The target is a glyoxalase/bleomycin resistance protein/dioxygenase from Bacillaceae.

Target sequence: MVLKRLDTVCLMVKDIERAGCWYEKSLDLKEVFRGNGYRVLAPEAGGVPITLEEGVPESGGSYPIFFVENAEQVHDALKQRGVKTSAVQTDKDNRFFDFWDPDGNRMQVCYYIE

Starting antibody Fv, with heavy (H:) and light (L:) chains each numbered sequentially: VH: DVQLQESGPSLVKPSQTLSLTCSVTGDSITGGLWSWIRKFPGNRLEYMGFVLNGWKIKYNPSLKSRISITRDTSKNQYYLDLNSVTTEDTATYYCANLVDDYWGQGTLVTVSA VL: DIVLTQSPATLSVTPGNSVSLSCRASQSVSDAVHWYQQKSHESPRLLIKYASQSISGIPSRFSGSGSGTDFTLSINSVETEDFGMYFCQQSFDMQITFGGGTKLEIK

This is the structural model for those sequences.
Amino acid sequence: MVLKRLDTVCLMVKDIERAGCWYEKSLDLKEVFRGNGYRVLAPEAGGVPITLEEGVPESGGSYPIFFVENAEQVHDALKQRGVKTSAVQTDKDNRFFDFWDPDGNRMQVCYYIE
Amino acid sequence: DVQLQESGPSLVKPSQTLSLTCSVTGDSITGGLWSWIRKFPGNRLEYMGFVLNGWKIKYNPSLKSRISITRDTSKNQYYLDLNSVTTEDTATYYCANLVDDYWGQGTLVTVSA
Amino acid sequence: DIVLTQSPATLSVTPGNSVSLSCRASQSVSDAVHWYQQKSHESPRLLIKYASQSISGIPSRFSGSGSGTDFTLSINSVETEDFGMYFCQQSFDMQITFGGGTKLEIK
């Protein structure tokens, strides 16, 4: 048995139409596919896409983390767009902050020197 | 502006491999959905396959045993290889991004002895 | 595999008249049907996305409707520049297929 790759991350949203719009406008993701009760949105730079699924959102233990080139700049941009964020934090090798979609799905931005 | 351009041979012999290149300028192929589509002499379009977000690849099942789509992000190009061609593979081949509605101009490939 | 069946195969029309083109899917594809125009010696271009959503730069005489299995592209007051091939395409459930096309020609 071989797990080939992480194919997508699924997030539950209350209203697929409104959530799709929010992810495109607030996070600059682009919808690439639609199915019954779901939409697949991809970061413009590439990588694992996000799948939005209509249902009951849960504040769970797992959350996606997006790597960025500049955490402070992305933090400022998200705040200017009205996105709920934590403060930018630093641990040993990382700069990071949390943010949430309108349904309360937790996500994180990180930067570290590659 | 985004431009796509197909390049490769215009004539291929039966049983050989048809190899085409799509060169993309104005956008990066590491994100988005990048496709190969062909148009047969009767004006029928056939979707051949895509690469999504630089790594997920999916093929038309009817071609799966013969098709390969690959990419080179340093050149911003993606490729089509179609093995074991027959005269039924004669078509105009397009590279395209269907989500953003970007298309190459198409290249006619004739498969003939 | 999701098959899209377009009808009629050829539609002859006098400029100024209105027409409707049909696309039927072999199973429900929700609203994930898109319409393309391809004129002679040109690449296809997108007219309508997701059954009925308009595209910037496309004349308003083009409109779309339908969901599930039955979809329609409508052209109000056909102009001479509208003649050519029309294709529907579906993108439901990570699958992509095209319809067989409808040729719109001058009567």

All structures and binding effects described here are computed, and none has been measured.

## Variant 1: H:N53R and L:F92Y

With H:N53R in CDR-H2 and L:F92Y in CDR-L3, predicted binding is greatly reduced from the start. Originally, H:N53 hydrogen-bonds to the backbone of target G47 (target residues carry no prefix), and L:F92 rests on G35 and N36. The variant cannot be placed reliably, so contacts cannot explain the loss.

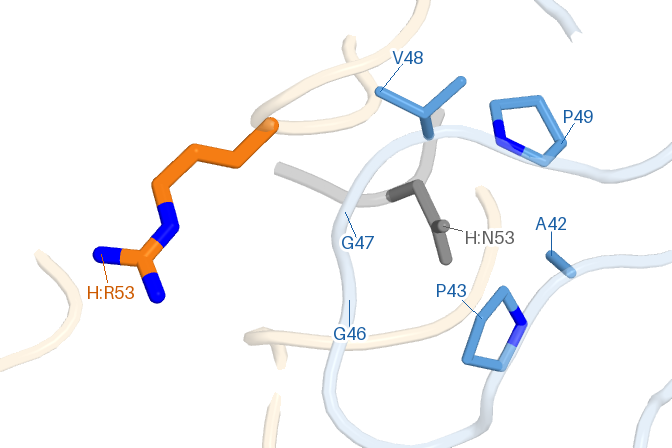
H:N53R overlaid on the earlier pose near G46 and G47, with the old side chain gray, the new one orange and target residues blue. Dashes in these pictures mark polar contacts in a single prediction; a bond that most other predictions lack is treated as absent in the text.

## Variant 2: L:Y50Q and L:D93R

L:Y50Q in CDR-L2 and L:D93R in CDR-L3 sharply reduce predicted binding. L:Y50 had hydrogen-bonded to E31, and L:D93 to Y38 and the R34 backbone. An arginine near R34 could be repelled, but the new pose is too uncertain to tell.

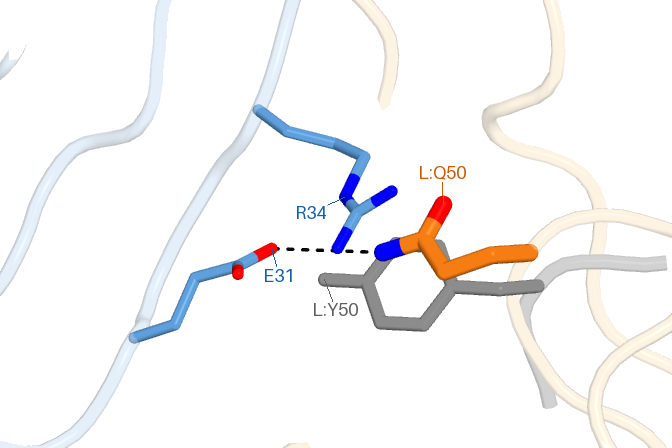
L:Y50Q beside E31 and R34.

## Variant 3: H:D100N and L:F92N

Predicted binding is essentially unchanged by H:D100N in CDR-H3 with L:F92N. The salt bridge from H:D100 to K30 becomes a hydrogen bond, and L:N92 only grazes the loop that the phenylalanine covered. Neither the charge nor the ring seems essential here. The start remains the running best.

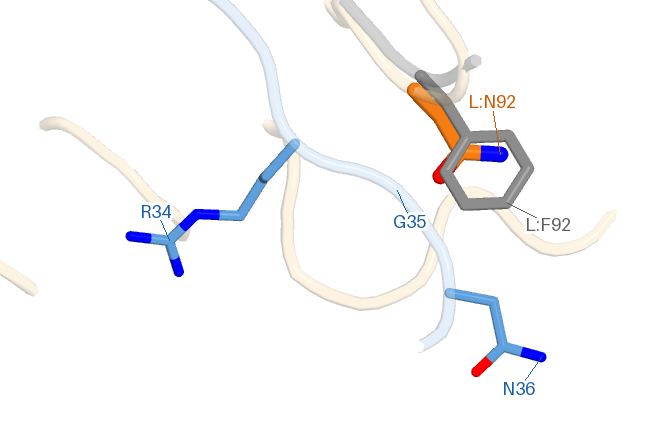
L:F92N beside R34, G35 and N36.

## Variant 4: H:N53Y and L:S91K

Pairing H:N53Y with L:S91K in CDR-L3 improves predicted binding. H:Y53 gives up the bond to G47 and lies against V32, V40, A42 and P49, a nonpolar patch suited to a ring. Where the serine hardly reached the target, L:K91 hydrogen-bonds to the V32 backbone and leans on F33. Either mutation could account for the gain, and both are carried forward.

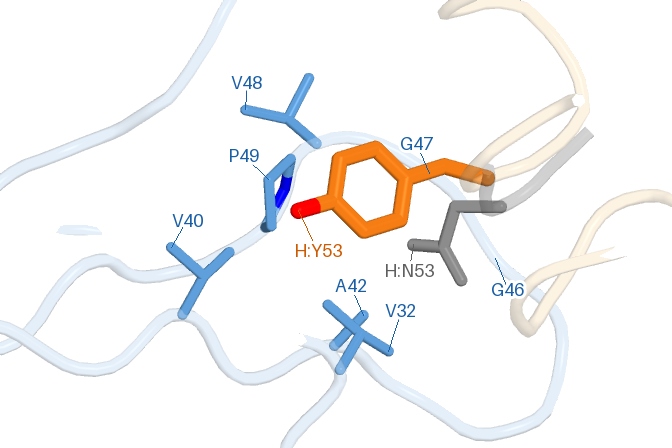
H:N53Y among V32, V40, A42 and P49.

## Variant 5: H:T30Y and L:F92V

Adding H:T30Y in CDR-H1 and L:F92V leaves predicted binding greatly reduced. The threonine's hydrogen bond to the A45 backbone disappears, and both new side chains merely brush the target. H:Y53 also leaves V32, V40 and A42. Since variant 3 tolerated losing the L:F92 ring, the heavy-chain changes may matter more.

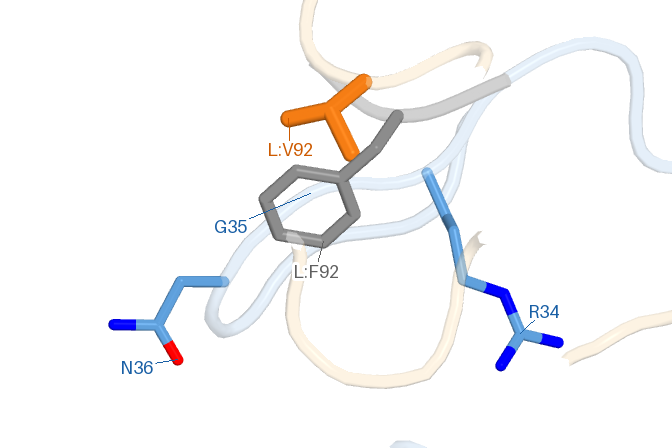
L:F92V near R34, G35 and N36.

## Variant 6: H:G32N and L:M94Y

With H:G32N in CDR-H1 and L:M94Y in CDR-L3, predicted binding is improved. L:Y94 keeps the methionine's contact with F33 and extends to V40, which H:Y53 releases. H:N32 only skims K30, V32 and E44, where glycine had no lasting contact. Broader packing by the tyrosine is a plausible cause, though it is not tested alone. Both join the running best.

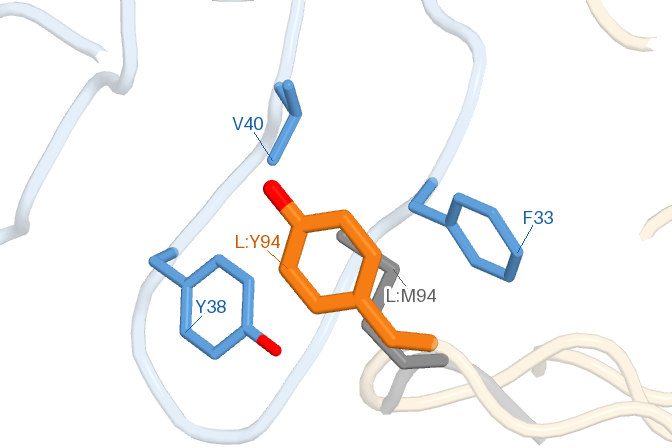
L:M94Y with F33, Y38 and V40.

## Variant 7: H:Y53R and L:D93Y

Predicted binding is severely reduced by H:Y53R with L:D93Y. These remove the ring lying on V32, A42 and P49 and the carboxylate bonded to Y38. No dependable pose emerges, as in variant 1, which also had H:R53. A charge may be unwelcome beside this nonpolar patch.

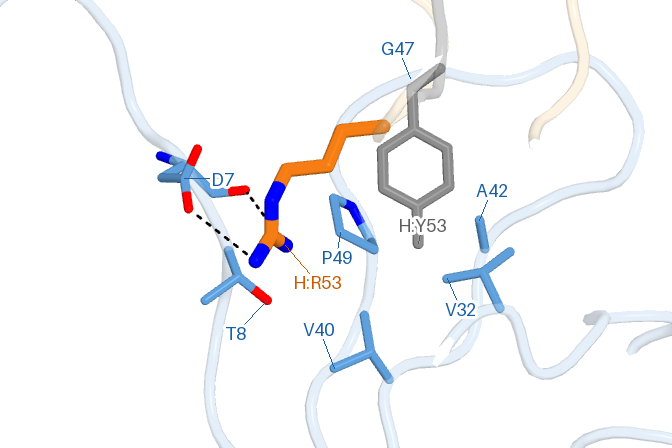
H:Y53R near V32, A42 and P49.

## Variant 8: L:D93E and L:I96L

The CDR-L3 mutations L:D93E and L:I96L greatly reduce predicted binding. Glutamate keeps the backbone bond with R34 and lies against G35 and Y38, but trades the hydrogen bond to Y38 for one to the N36 backbone. Leucine loses the isoleucine's contact with F33. Charge and hydrophobicity are conserved, so side-chain length or branching probably matters.

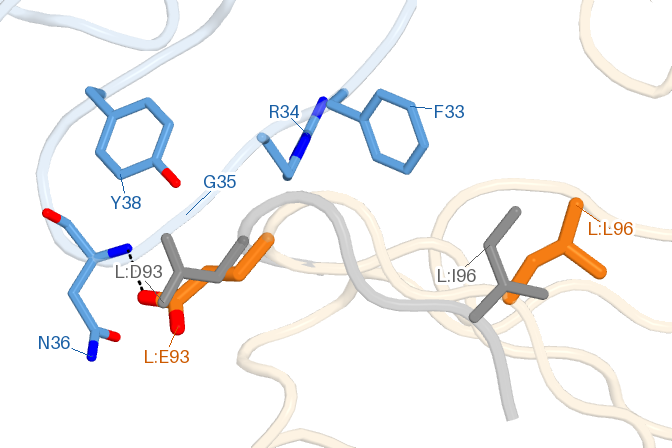
L:D93E and L:I96L around F33, R34, N36 and Y38.

## Variant 9: H:L52F and H:I57N

In CDR-H2, H:L52F and H:I57N together improve predicted binding. H:F52 retains the leucine's contacts with V32 and F33 and adds A42 and P49. H:Y53 leaves V32 and A42 to lie against D7 and hydrogen-bond to the backbone of target L6, while H:L33 gains V32. The larger ring seems to fill the patch and free its neighbor. Neither H:I57 nor H:N57 makes a persistent target contact. Both mutations are kept.

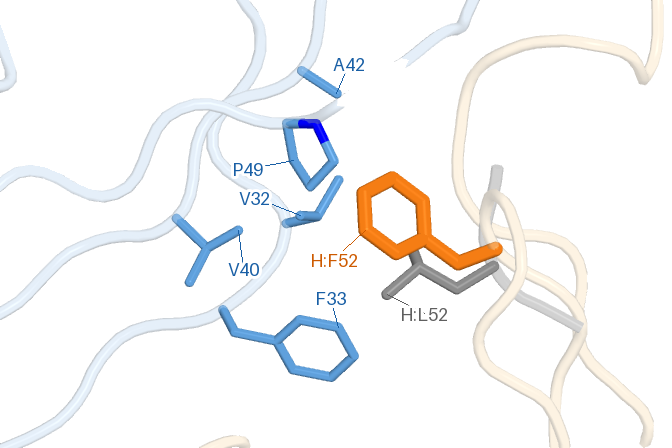
H:L52F among V32, F33, A42 and P49.

## Variant 10: H:G31K and H:W55F

Predicted binding is reduced when H:G31K in CDR-H1 accompanies H:W55F in CDR-H2. Unlike the glycine, H:K31 forms a salt bridge with E44, but it also approaches the positive K30. H:F55 still touches D7 and P49, yet lacks the indole NH that bonded to D7 and no longer reaches F33 or V40. These costs apparently outweigh the new bridge.

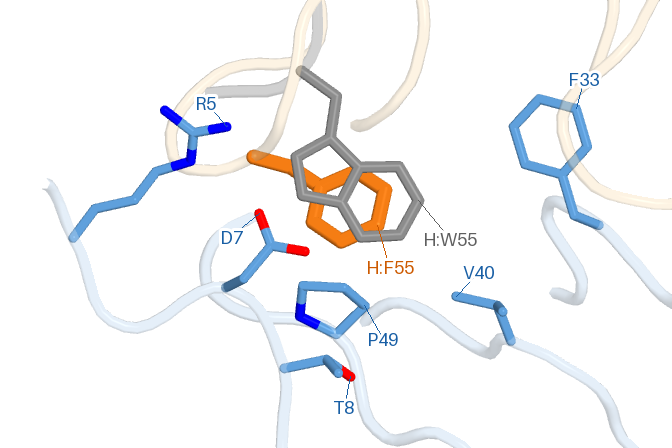
H:W55F with D7, F33, V40 and P49.

## Variant 11: H:G54L and L:F92N

Combining H:G54L in CDR-H2 with L:F92N strongly reduces predicted binding. The glycine's backbone hydrogen bond to R5 is lost, H:F52 leaves F33, and L:N92 makes only glancing contact. Because L:F92N was tolerated in variant 3, albeit in another background, suspicion falls on the leucine, which may disturb a loop shape that glycine allows.

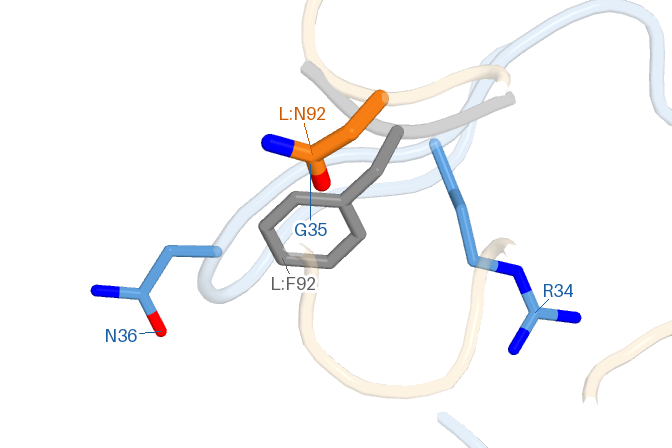
L:F92N next to R34, G35 and N36.

## Variant 12: H:V99M and L:Y50Q

H:V99M in CDR-H3 plus L:Y50Q leaves predicted binding much reduced. The local contacts do not explain this: methionine keeps V32 and adds K30, while glutamine preserves the contacts with E31 and R34. The cost may be indirect, as H:F52 loses F33 and H:W55 loses its hydrogen bond to D7.

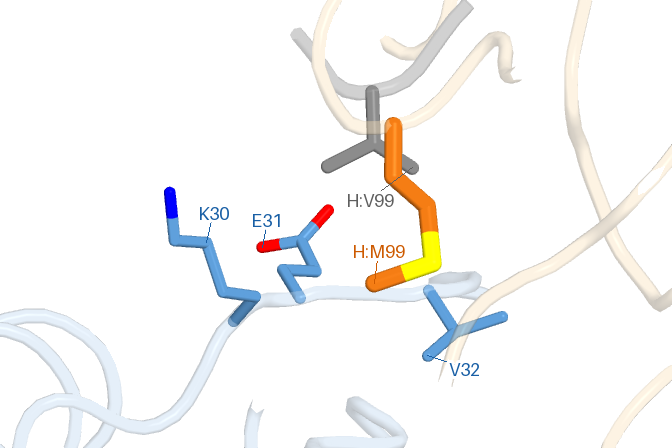
H:V99M alongside K30, E31 and V32.

## Variant 13: H:Y53N and L:Y94M

When H:Y53N and L:Y94M restore the starting residues, predicted binding is greatly reduced. H:N53 bonds to the G47 backbone again, but forfeits the bond to target L6 and the packing against D7 and G47 through P49. L:M94 holds F33 without reaching Y38 or V40. At least one of the tyrosines appears important.

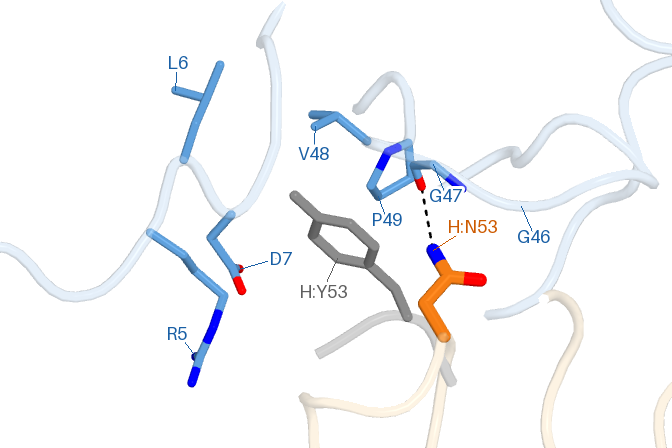
H:Y53N near target L6, D7, G47 and P49.

## Variant 14: H:G31S and H:F52Y

H:G31S and H:F52Y reduce predicted binding. Serine, like glycine, scarcely meets the target. H:Y52 keeps A42 but abandons V32, F33 and P49 for G46 and G47, hydrogen-bonding to the G47 backbone. The hydroxyl's need for a partner may draw the ring off the nonpolar patch.

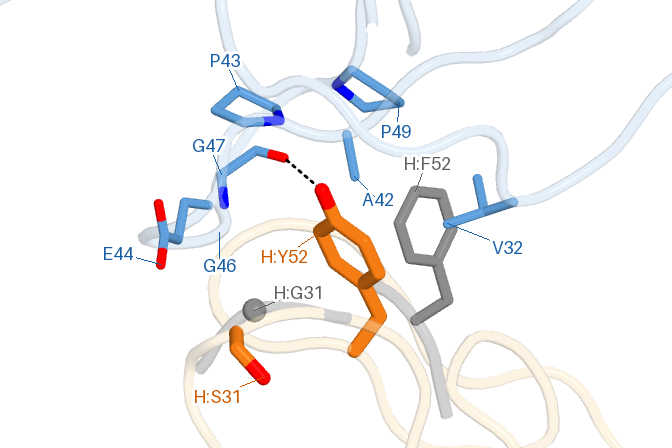
H:F52Y and H:G31S with V32, A42, E44, G47 and P49.

## Variant 15: H:F50H and L:F92T

With H:F50H in CDR-H2 and L:F92T, predicted binding is sharply reduced. The more polar histidine nearly loses contact with F33, and H:F52 comes off F33 and A42. L:T92 exchanges packing against G35 and N36 for a hydrogen bond to the R34 backbone. Poorer burial of F33 is a reasonable explanation.

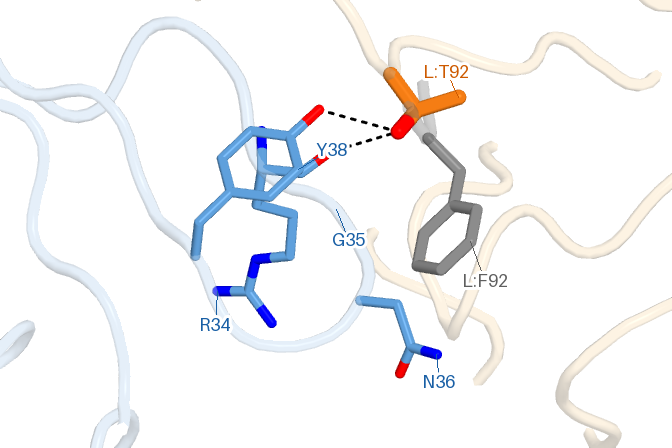
L:F92T beside R34, G35, N36 and Y38.

## Variant 16: H:L33N and L:Y94W

Predicted binding is greatly reduced by H:L33N in CDR-H1 with L:Y94W. Leucine had covered V32 and F33, whereas asparagine only brushes F33. Tryptophan keeps F33 and V40 but misses Y38, and H:F52 again loses F33 and A42. Either mutation could be loosening the hydrophobic cluster.

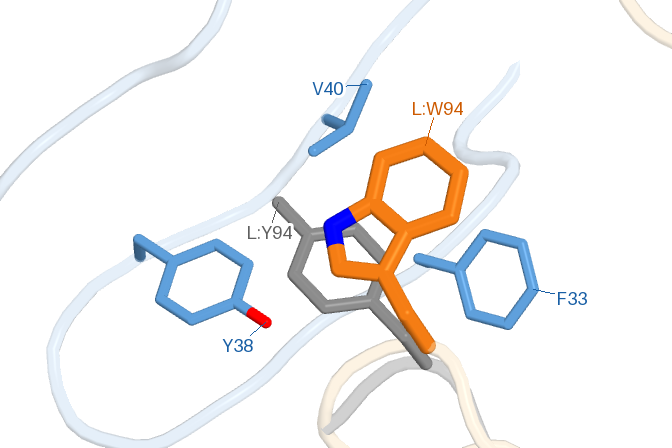
L:Y94W with F33, Y38 and V40.

## What the target wants

The overall best is variant 9, carrying H:G32N, H:L52F, H:N53Y, H:I57N, L:S91K and L:M94Y. Its predicted binding is greatly improved over the start, and its interface is modelled with confidence.

Final sequence: VH: DVQLQESGPSLVKPSQTLSLTCSVTGDSITGNLWSWIRKFPGNRLEYMGFVFYGWKNKYNPSLKSRISITRDTSKNQYYLDLNSVTTEDTATYYCANLVDDYWGQGTLVTVSA VL: DIVLTQSPATLSVTPGNSVSLSCRASQSVSDAVHWYQQKSHESPRLLIKYASQSISGIPSRFSGSGSGTDFTLSINSVETEDFGMYFCQQKFDYQITFGGGTKLEIK

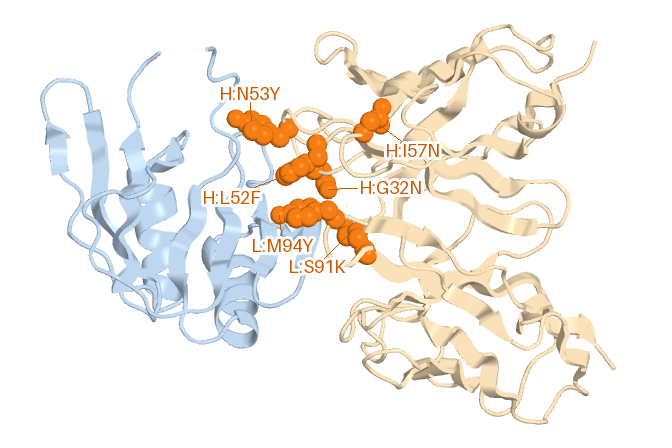
The final complex, with the target pale blue, the binder pale orange and side chains that differ from the start as orange spheres.

The predictions favor hydrophobic, largely aromatic cover for target V32, F33, V40, A42 and P49. H:F52, H:W55 and L:Y94 supply it, supported by H:L33 and H:F50. At the edge, they favor a CDR-H2 that combines packing with hydrogen bonds: H:Y53 to the backbone of target L6, H:G54 to R5 and H:W55 to D7.

The preferred design also keeps a polar rim, with H:T30 bonded to the A45 backbone, L:K91 to the V32 backbone, L:Y50 to E31, and L:D93 to Y38 and the R34 backbone. The charge of H:D100 and the ring of L:F92 look less critical, at least in the starting background.

Because the mutations come in pairs, preferences at single positions remain inferences. With that caution, the predictions argue against arginine in place of H:Y53, a hydroxyl on H:F52, bulk at H:G54, a smaller ring at H:W55 and replacement of L:D93. They favor keeping F33 enclosed by rings and aliphatic side chains, without polar substitutes at H:L33 or H:F50.